# Shaping a minibinder against a sugar-binding domain-containing protein

The target is a sugar-binding domain-containing protein from Alphaproteobacteria: MAAGMYITDNLTDDMSIGVGWGATLYESLQTLAPRELENVQVISLLGGIVQARRYNPSEFAWQFARMVGADCYLLTAPAVVDSPETKETLIEKCGLRDVLRRADRLDMAVLSVGTMAPDSTAFRFNLLSDEDRTGLIRLGAVGDILFNFHDRSGHLVDHPINKRVMSIPIEQLRDVPKRIIASGGNEKVDALLGAVKLIDCNVLITNEATAREMLIRRT

The starting design is an 86-residue minibinder: MFKYKNVTVTEYESVNDNGNPVIIYHFFDEETKTGYLSSDSDPDLPTEEEYEEMVEYALENADKGIKLITQDDDGKQRFGFLNLDD

Here is the predicted structure of the unmutated complex.
């Protein structure tokens, strides 16, 4: 509820907005007020999925852009590729560098966090294997931003998956003036603790119970 | 409950995952109608002077924390700040 209202209230003409995807962000469209804005760009910060069932969470960027009257730039690649070499080839030779370059000067980034639960988006849509999940957990991963997995202290874990994700460099998010995480639930607390440190989050859209649990468990 | 400079401080005692006490402090500024949330692992409640210092700090530094957007049970948006640093 609150995410859509906050985001639309903070939109102005000439803004560039980077967005992730996920069920939480997709559901936020219900509270997104339509706008008639000039010269606004929406850039997806993560690639897409090959398979969708009842809904495609990677459609958030497109839906959001339609609601606010913005141009949409999609990172038209799989969210996870087989190797860092494939990632580089897609970026350098298939036009994706131009999409990523549009994300160099974002005014706002709107992100959600994933957990390590088997039913989270990264594992539910067969993007990553059970072996990948177990290996990430063994390395201390508590969650992800843009499928970049991090520990509770806000550091990316040293796992091959983090080199195979078609996303912007996570460190680049720290330069965005308005760095928004919209996510909530007790199961998200450890992921949120890491994520706010990883990107130096300055806006958190959540529920009060989750915020209190973050304060309890932050050590 | 402690009051100083139009700020009401409320304490919520809890226990973290390791069984150690944590106190959540909510600083509600009656003038701006915004809250500031922080926590401390010290199990002892502050002295009156320490409360006054905490309020002064919150008034000067709330906007340097994470802006917290929540929703109450009636669906109304609430604005405040969250301090996860220490």
């Amino acid at each position: 509820m609150a995410a859509g209202m906050y985001i639309t209230d903070n939109l102005t003409d000439d803004m560039s907005i980077g967005v992730g995807w996920g069920a939480t962000l997709y559901e936020s469209l219900q509270t997104l007020a339509p706008r008639e804005l000039e010269n606004v760009q929406v850039i997806s910060l993560l690639g897409g999925i090959v398979q969708a069932r009842r809904y495609n969470p990677s459609e958030f960027a497109w839906q959001f852009a339609r609601m606010v009257g913005a141009d949409c730039y999609l990172l038209t690649a799989p969210a996870v590729v087989d190797s860092p070499e494939t990632k580089e080839t897609l970026i350098e030779k298939c036009g994706l560098r131009d999409v990523l370059r549009r994300a160099d000067r974002l005014d706002m980034a709107v992100l959600s966090v994933g957990t390590m639960a088997p039913d989270s988006t990264a594992f539910r849509f067969n993007l990553l294997s059970d072996e990948d999940r177990t290996g990430l957990i063994r390395l201390g991963a508590v969650g992800d931003i843009l499928f970049n997995f991090h520990d509770r202290s806000g550091h990316l874990v040293d796992h091959p998956i983090n080199k195979r994700v078609m996303s912007i460099p996570i460190e680049q998010l720290r330069d965005v003036p308005k760095r928004i995480i919209a996510s909530g639930g007790n199961e998200k607390v450890d992921a949120l603790l890491g994520a706010v440190k990883l990107i130096d989050c300055n806006v958190l859209i959540t529920n009060e119970a989750t915020a209190r649990e973050m304060l309890i468990r932050r050590t | 409950m402690f009051k100083y400079k139009n700020v009401t401080v409320t304490e919520y005692e809890s226990v973290n995952d390791n069984g150690n006490p944590v106190i959540i402090y909510h600083f509600f500024d009656e003038e701006t109608k915004t809250g500031y949330l922080s926590s401390d692992s010290d199990p002892d409640l502050p002295t009156e002077e320490e409360y006054e210092e905490m309020v002064e700090y919150a008034l000067e530094n709330a906007d340097k924390g994470i802006k917290l957007i929540t929703q109450d049970d009636d669906g109304k948006q609430r604005f405040g700040f969250l301090n996860l640093d220490d």

The target site includes a strand, V203 to I205, the helix that follows it, E208 to R218, and the N-terminal helix bearing Y6. The binder's fifth strand pairs with the target strand through backbone hydrogen bonds, while its neighbouring strands meet the C-terminal helix.

All structures and binding effects here are model predictions, so experiments might show something different. Each trial makes a replacement in the binder and is compared with the current lead, initially the starting design.

## 1. L84T

What happens when L84T puts threonine in a binder loop? The design scores far below the current lead. Leucine packs against target M214 and L215, whereas threonine keeps only the backbone hydrogen bond to target R218. Binder D17 also loses its salt bridge to target R217. Threonine is probably too short and polar to cover this hydrophobic patch.

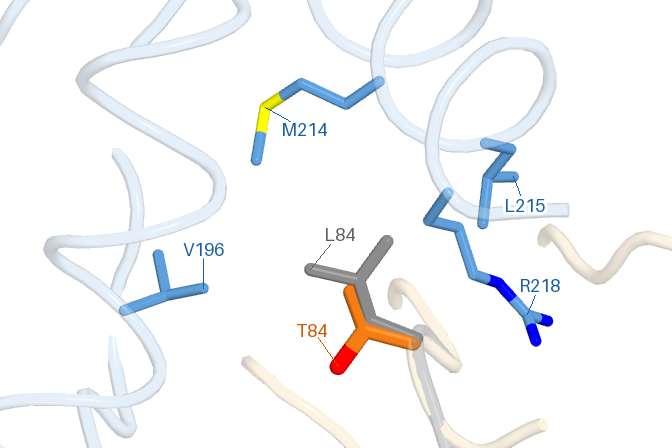
L84T near target V196, M214, L215 and R218, with the old side chain gray, the new one orange and target residues blue. The close-ups each come from a single predicted structure, whose polar contacts are dashed; a bond that most other predictions lack is treated as absent in the text.

## 2. N16I

How does N16I, in the second strand, fare? It is predicted to be strongly deleterious. Both side chains rest on target I216, but the binder loses contacts from Y12 to R212, D17 to R217 and S39 to the L215 backbone. The branched isoleucine may disturb how the binder sits along the helix.

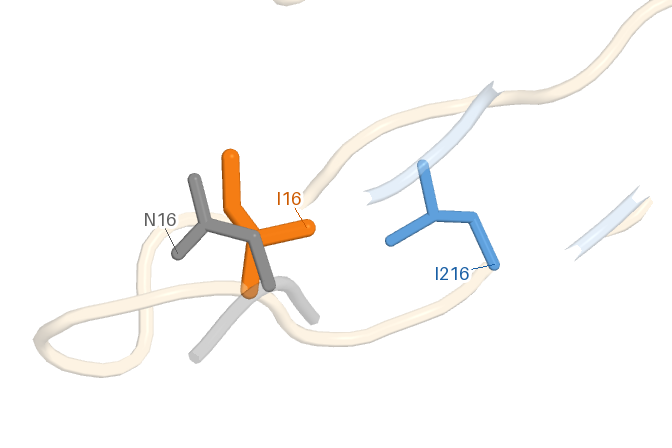
N16I beside target I216.

## 3. I66F

What does an aromatic ring do in the fifth strand? I66F scores far below the current lead. Isoleucine nestles among target V196 and C201 through L204. With phenylalanine, no reliable binding arrangement emerges, so its contacts cannot be read. The rigid ring may simply not fit.

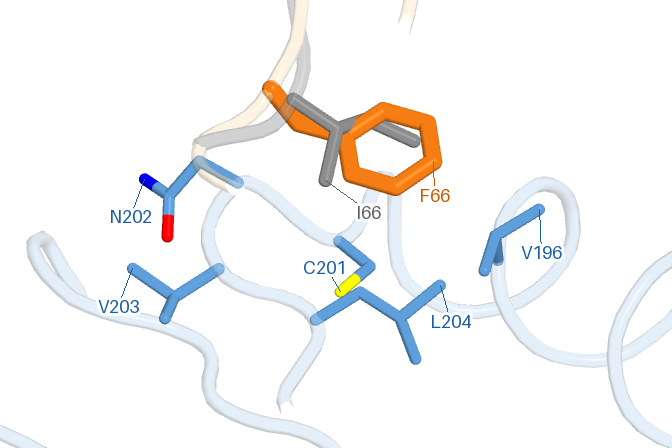
I66F with target V196, C201, N202, V203 and L204.

## 4. S39A

What follows when S39A removes a hydroxyl from the fourth strand? The result scores below the current lead. Alanine still touches target L215 and keeps its backbone bond to R218, but serine's side-chain hydrogen bonds to R218 and the L215 backbone disappear. Binder I24 also leaves L215. The hydroxyl appears to help secure the end of the helix.

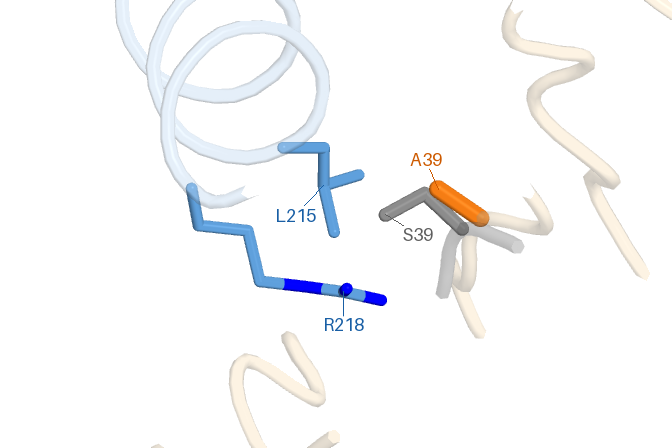
S39A with target L215 and R218.

## 5. G75D

How does the sixth strand respond to G75D? The prediction is strongly deleterious. Neither residue makes lasting contact with the target, yet binder S39 loses hydrogen bonds to L215 and R218, while binder F79 gains contact with target Y6. Local contacts do not explain this; glycine may permit a backbone shape that aspartate resists.

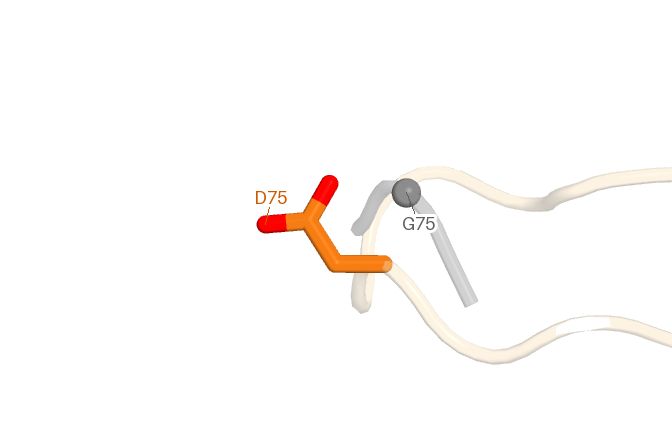
G75D, with no target residue near enough to draw.

## 6. D86R

What comes of reversing the charge on the binder's last residue? D86R scores below the current lead. Aspartate forms a salt bridge with target R218, whereas arginine only grazes it. Exchanging an attraction for a pair of like charges is the likely cost.

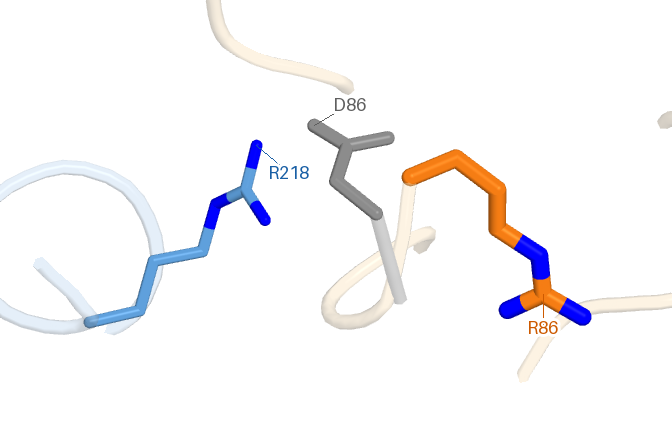
D86R beside target R218.

## 7. I69F

And what of I69F, in the fifth strand? It is predicted to be strongly deleterious. Isoleucine packs against target Y6 and I205 while its backbone bonds to L204 and T206. The phenylalanine variant cannot be placed on the target with confidence. A bulkier side chain plausibly obstructs the close approach that strand pairing needs.

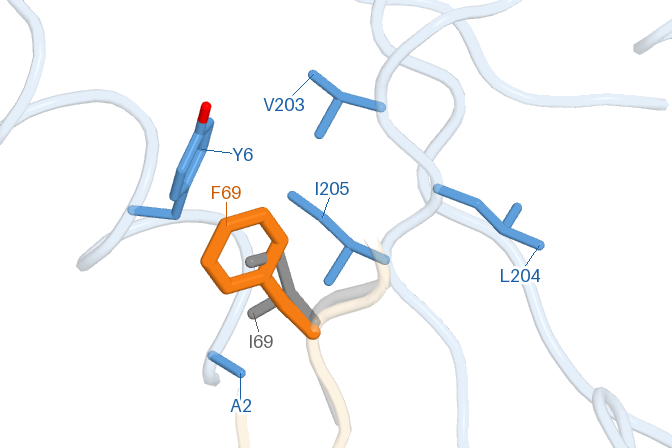
I69F with target A2, Y6, V203, L204 and I205.

## 8. D17W

How does a binder loop take to D17W? This design lands far below the current lead in score. Tryptophan lies against target R152 and R217, but the salt bridge to R217 is gone, as are hydrogen bonds from binder S39 to L215 and R218. The added surface apparently cannot make up for these polar interactions.

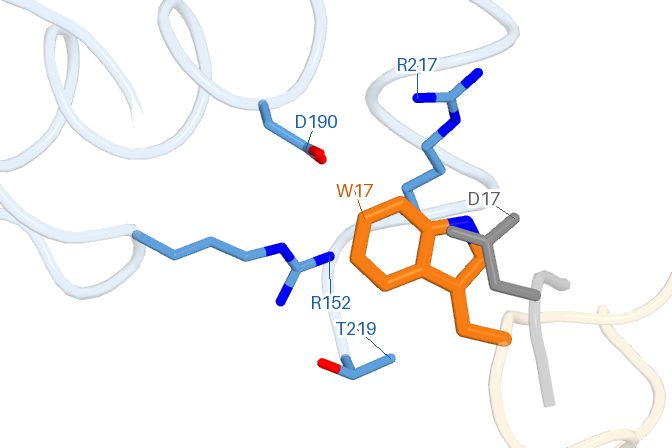
D17W with target R152, D190, R217 and T219.

## 9. S38I

What does S38I bring to the fourth strand? It scores far below the current lead. Serine and isoleucine both only brush target L215. Binder L82 gains contact with target A211, but neighbouring S39 loses its backbone bond to R218. The effect seems indirect, perhaps because branching next to the backbone nudges S39.

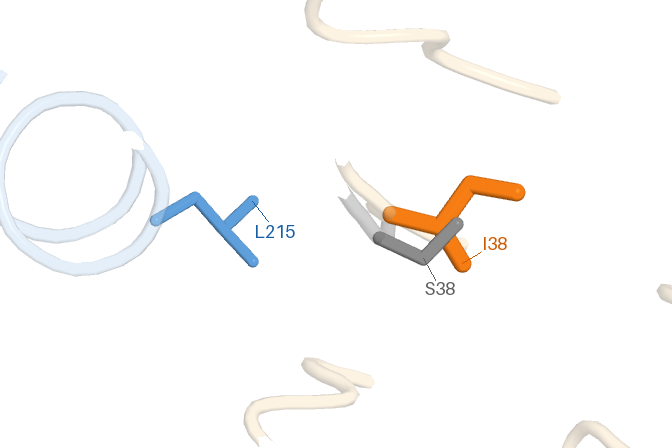
S38I near target L215.

## 10. V15R

What about adding a charge to the second strand with V15R? It is predicted to be neutral, and is not carried forward. Like valine, arginine hardly meets target I216. The position probably lies far enough outside the interface to tolerate a very different side chain.

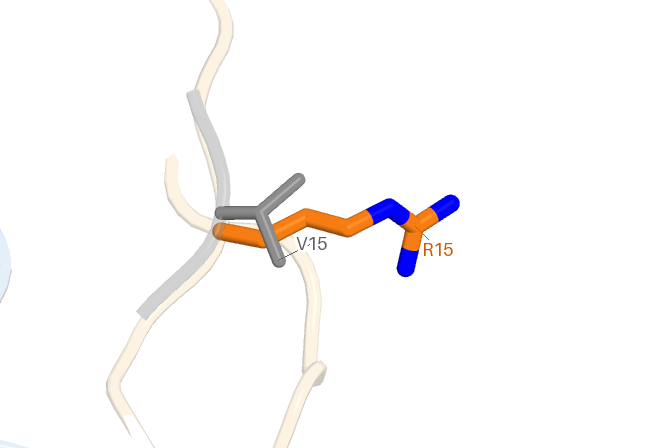
V15R, with no target residue close enough to appear.

## 11. I24V

What is the effect of trimming a carbon from the third strand? I24V scores above the current lead and takes its place. Valine packs against target R212, L215 and I216, just as isoleucine does, so the contacts alone do not explain the gain. The smaller residue may let the helix settle more comfortably.

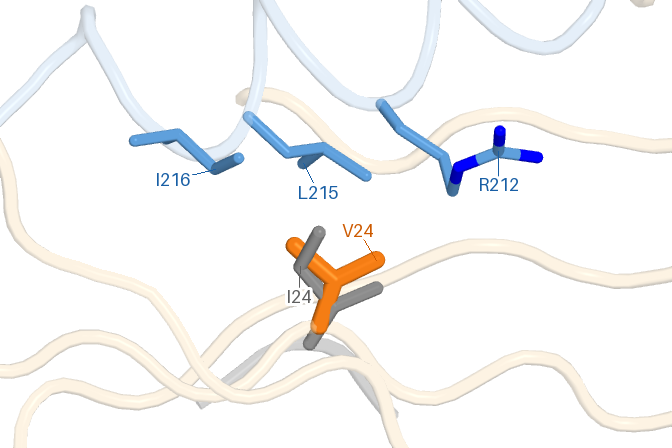
I24V with target R212, L215 and I216.

## 12. K67A

With I24V in place, how does K67A fare in the fifth strand? It is predicted to be strongly deleterious. Alanine retains the backbone bonds to target N202 and L204 and still touches V203, but no longer reaches Y6. Binder L84 gains packing against target R218, while S39 loses hydrogen bonds to L215 and R218, and D85 to R218. Lysine's length may help steady the whole arrangement.

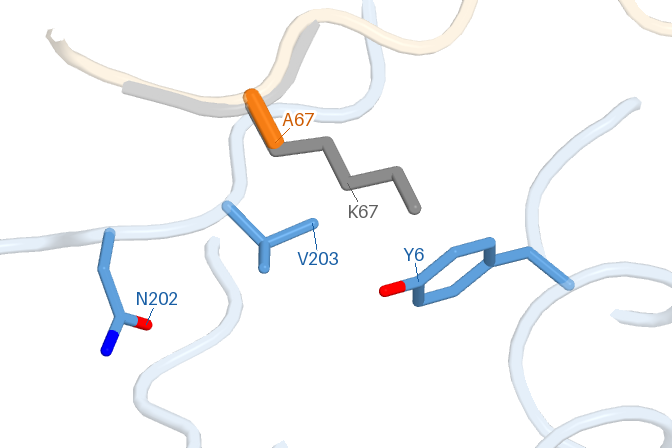
K67A with target Y6, N202 and V203.

## 13. S38M

What does methionine do in the fourth strand? S38M is predicted to be beneficial, making I24V + S38M the current lead. Methionine, like serine, scarcely contacts target L215, but binder Y12 now packs against I216 and L84 against R218. Flexible and unbranched, it may adjust the binder's own packing in a way isoleucine cannot.

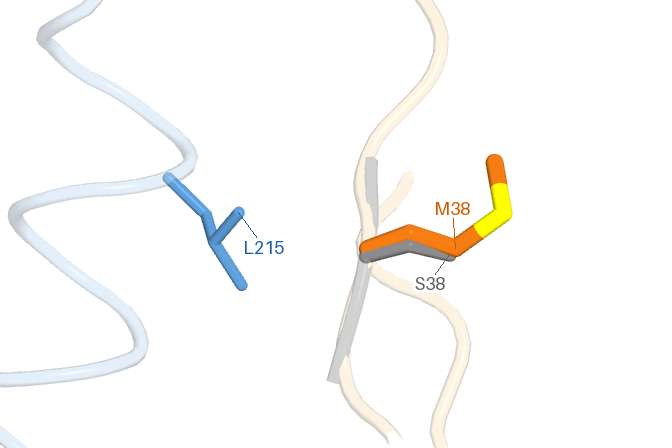
S38M near target L215.

## 14. K67A

How does K67A behave alongside S38M? It scores far below the current lead. Here lysine and alanine have the same partners, target N202, V203 and L204, so losing Y6 cannot be the general explanation. The losses are distant: hydrogen bonds from binder N16 to T219, and from S39 to L215 and R218. This again suggests an indirect role for the long side chain.

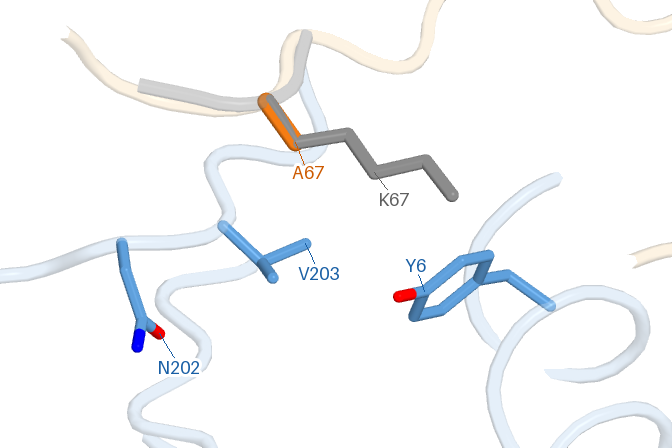
K67A in the S38M background, with target Y6, N202 and V203.

## 15. L82E

What happens when L82E places an acid in the sixth strand? The replacement is predicted to be strongly deleterious. Leucine rests on target L215, while glutamate finds no stable partner and the binder shifts. Contacts from binder N16 to T219, D17 to R217 and S39 to R218 are lost. A charge is probably unwelcome against this hydrophobic surface.

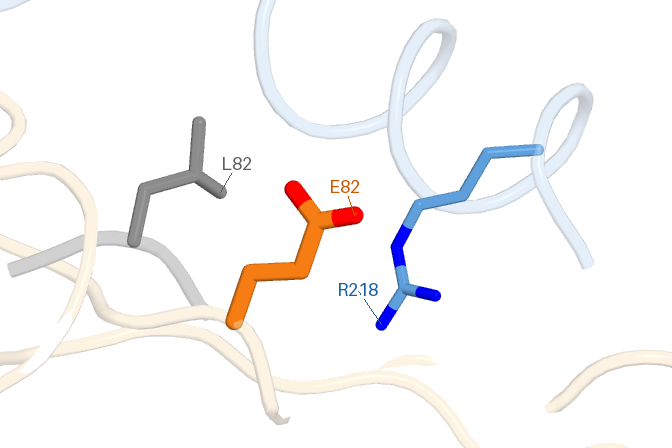
L82E with target R218, the old binder superimposed on the new pose.

## 16. L82W

And with tryptophan at that position? L82W scores far below the current lead. The ring extends the packing from target L215 to L204 and M214, yet links from binder N16 to T219, D17 to R217 and S39 to L215 break. Together with L82E, this suggests that the position needs moderate size as well as hydrophobicity.

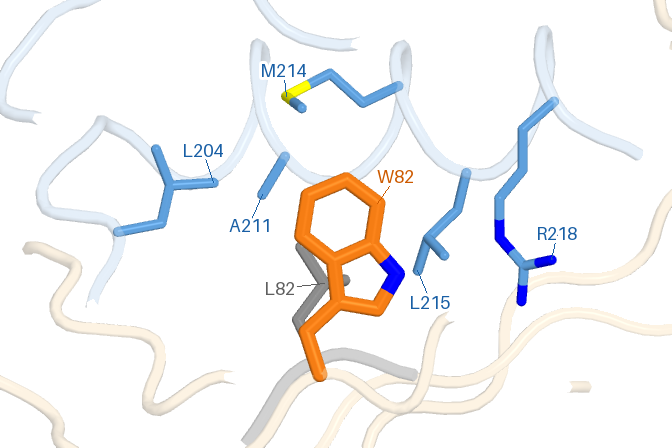
L82W with target L204, A211, M214, L215 and R218.

## 17. I66W

How does the fifth strand respond to I66W? The design scores far below the current lead. Tryptophan touches target V196 and C201 but gives up isoleucine's packing on N202, V203 and L204. Binder V22 gains contact with I216 and N83 with R218, while S39 loses hydrogen bonds to L215 and R218. As with phenylalanine, the ring seems too bulky.

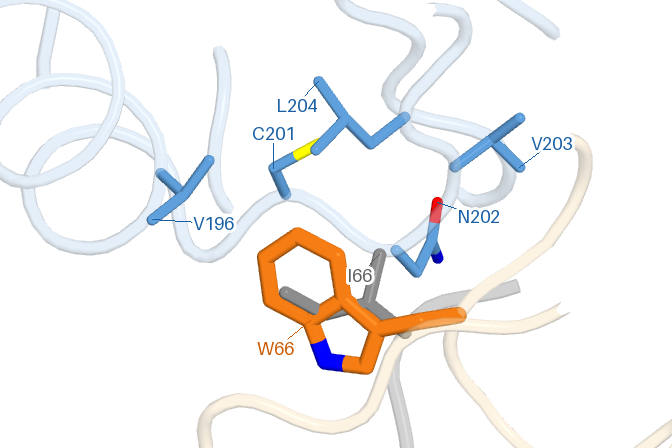
I66W with target V196, C201, N202, V203 and L204.

## 18. K67E

What does the charge reversal K67E do? It is predicted to be deleterious, though less so than K67A. Glutamate preserves the strand pairing and the contact with target V203, and adds packing and a hydrogen bond to Y6. These contacts do not explain the decline. Glutamate may supply some of the length alanine lacks, with a less suitable charge.

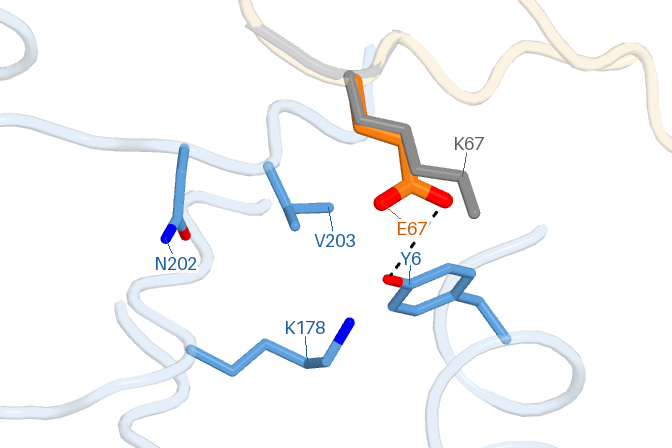
K67E with target Y6, K178, N202 and V203.

## What this target wants from a binder

The best design overall carries I24V + S38M and scores far above the start, with a confidently predicted interface: MFKYKNVTVTEYESVNDNGNPVIVYHFFDEETKTGYLMSDSDPDLPTEEEYEEMVEYALENADKGIKLITQDDDGKQRFGFLNLDD

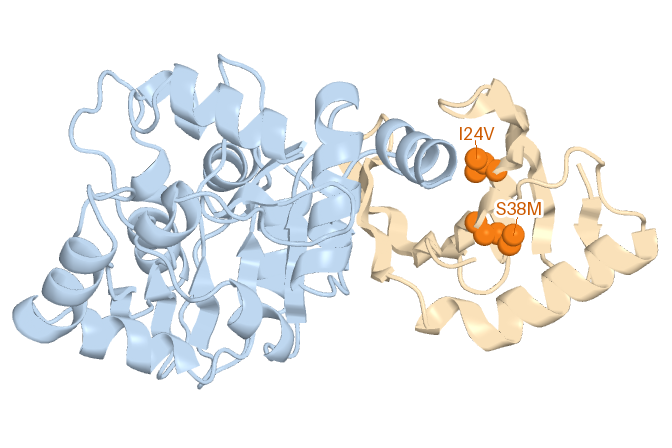
The final complex, with the target pale blue, the binder pale orange and the side chains that differ from the start as orange spheres.

The predictions favor a binder strand, residues 66 to 69, paired with target N202 to T206. They prefer isoleucine to the aromatics tried at 66 and 69, and lysine to alanine or glutamate at 67.

Around target M214, L215 and I216, they favor modest aliphatic side chains: valine at binder position 24 and leucine at 82 and 84. At the end of that helix they favor polar partners, with binder N16 bonding to T219, S39 to the L215 backbone and R218, and the acids D17 and D86 pairing with R217 and R218.

Positions with little or no target contact matter too: methionine is preferred at 38 and glycine at 75, while 15 tolerates arginine. The predictions argue against large rings in the interface, a charge against L215, and changes that loosen the hydrogen bonds of S39, even when they add contacts elsewhere.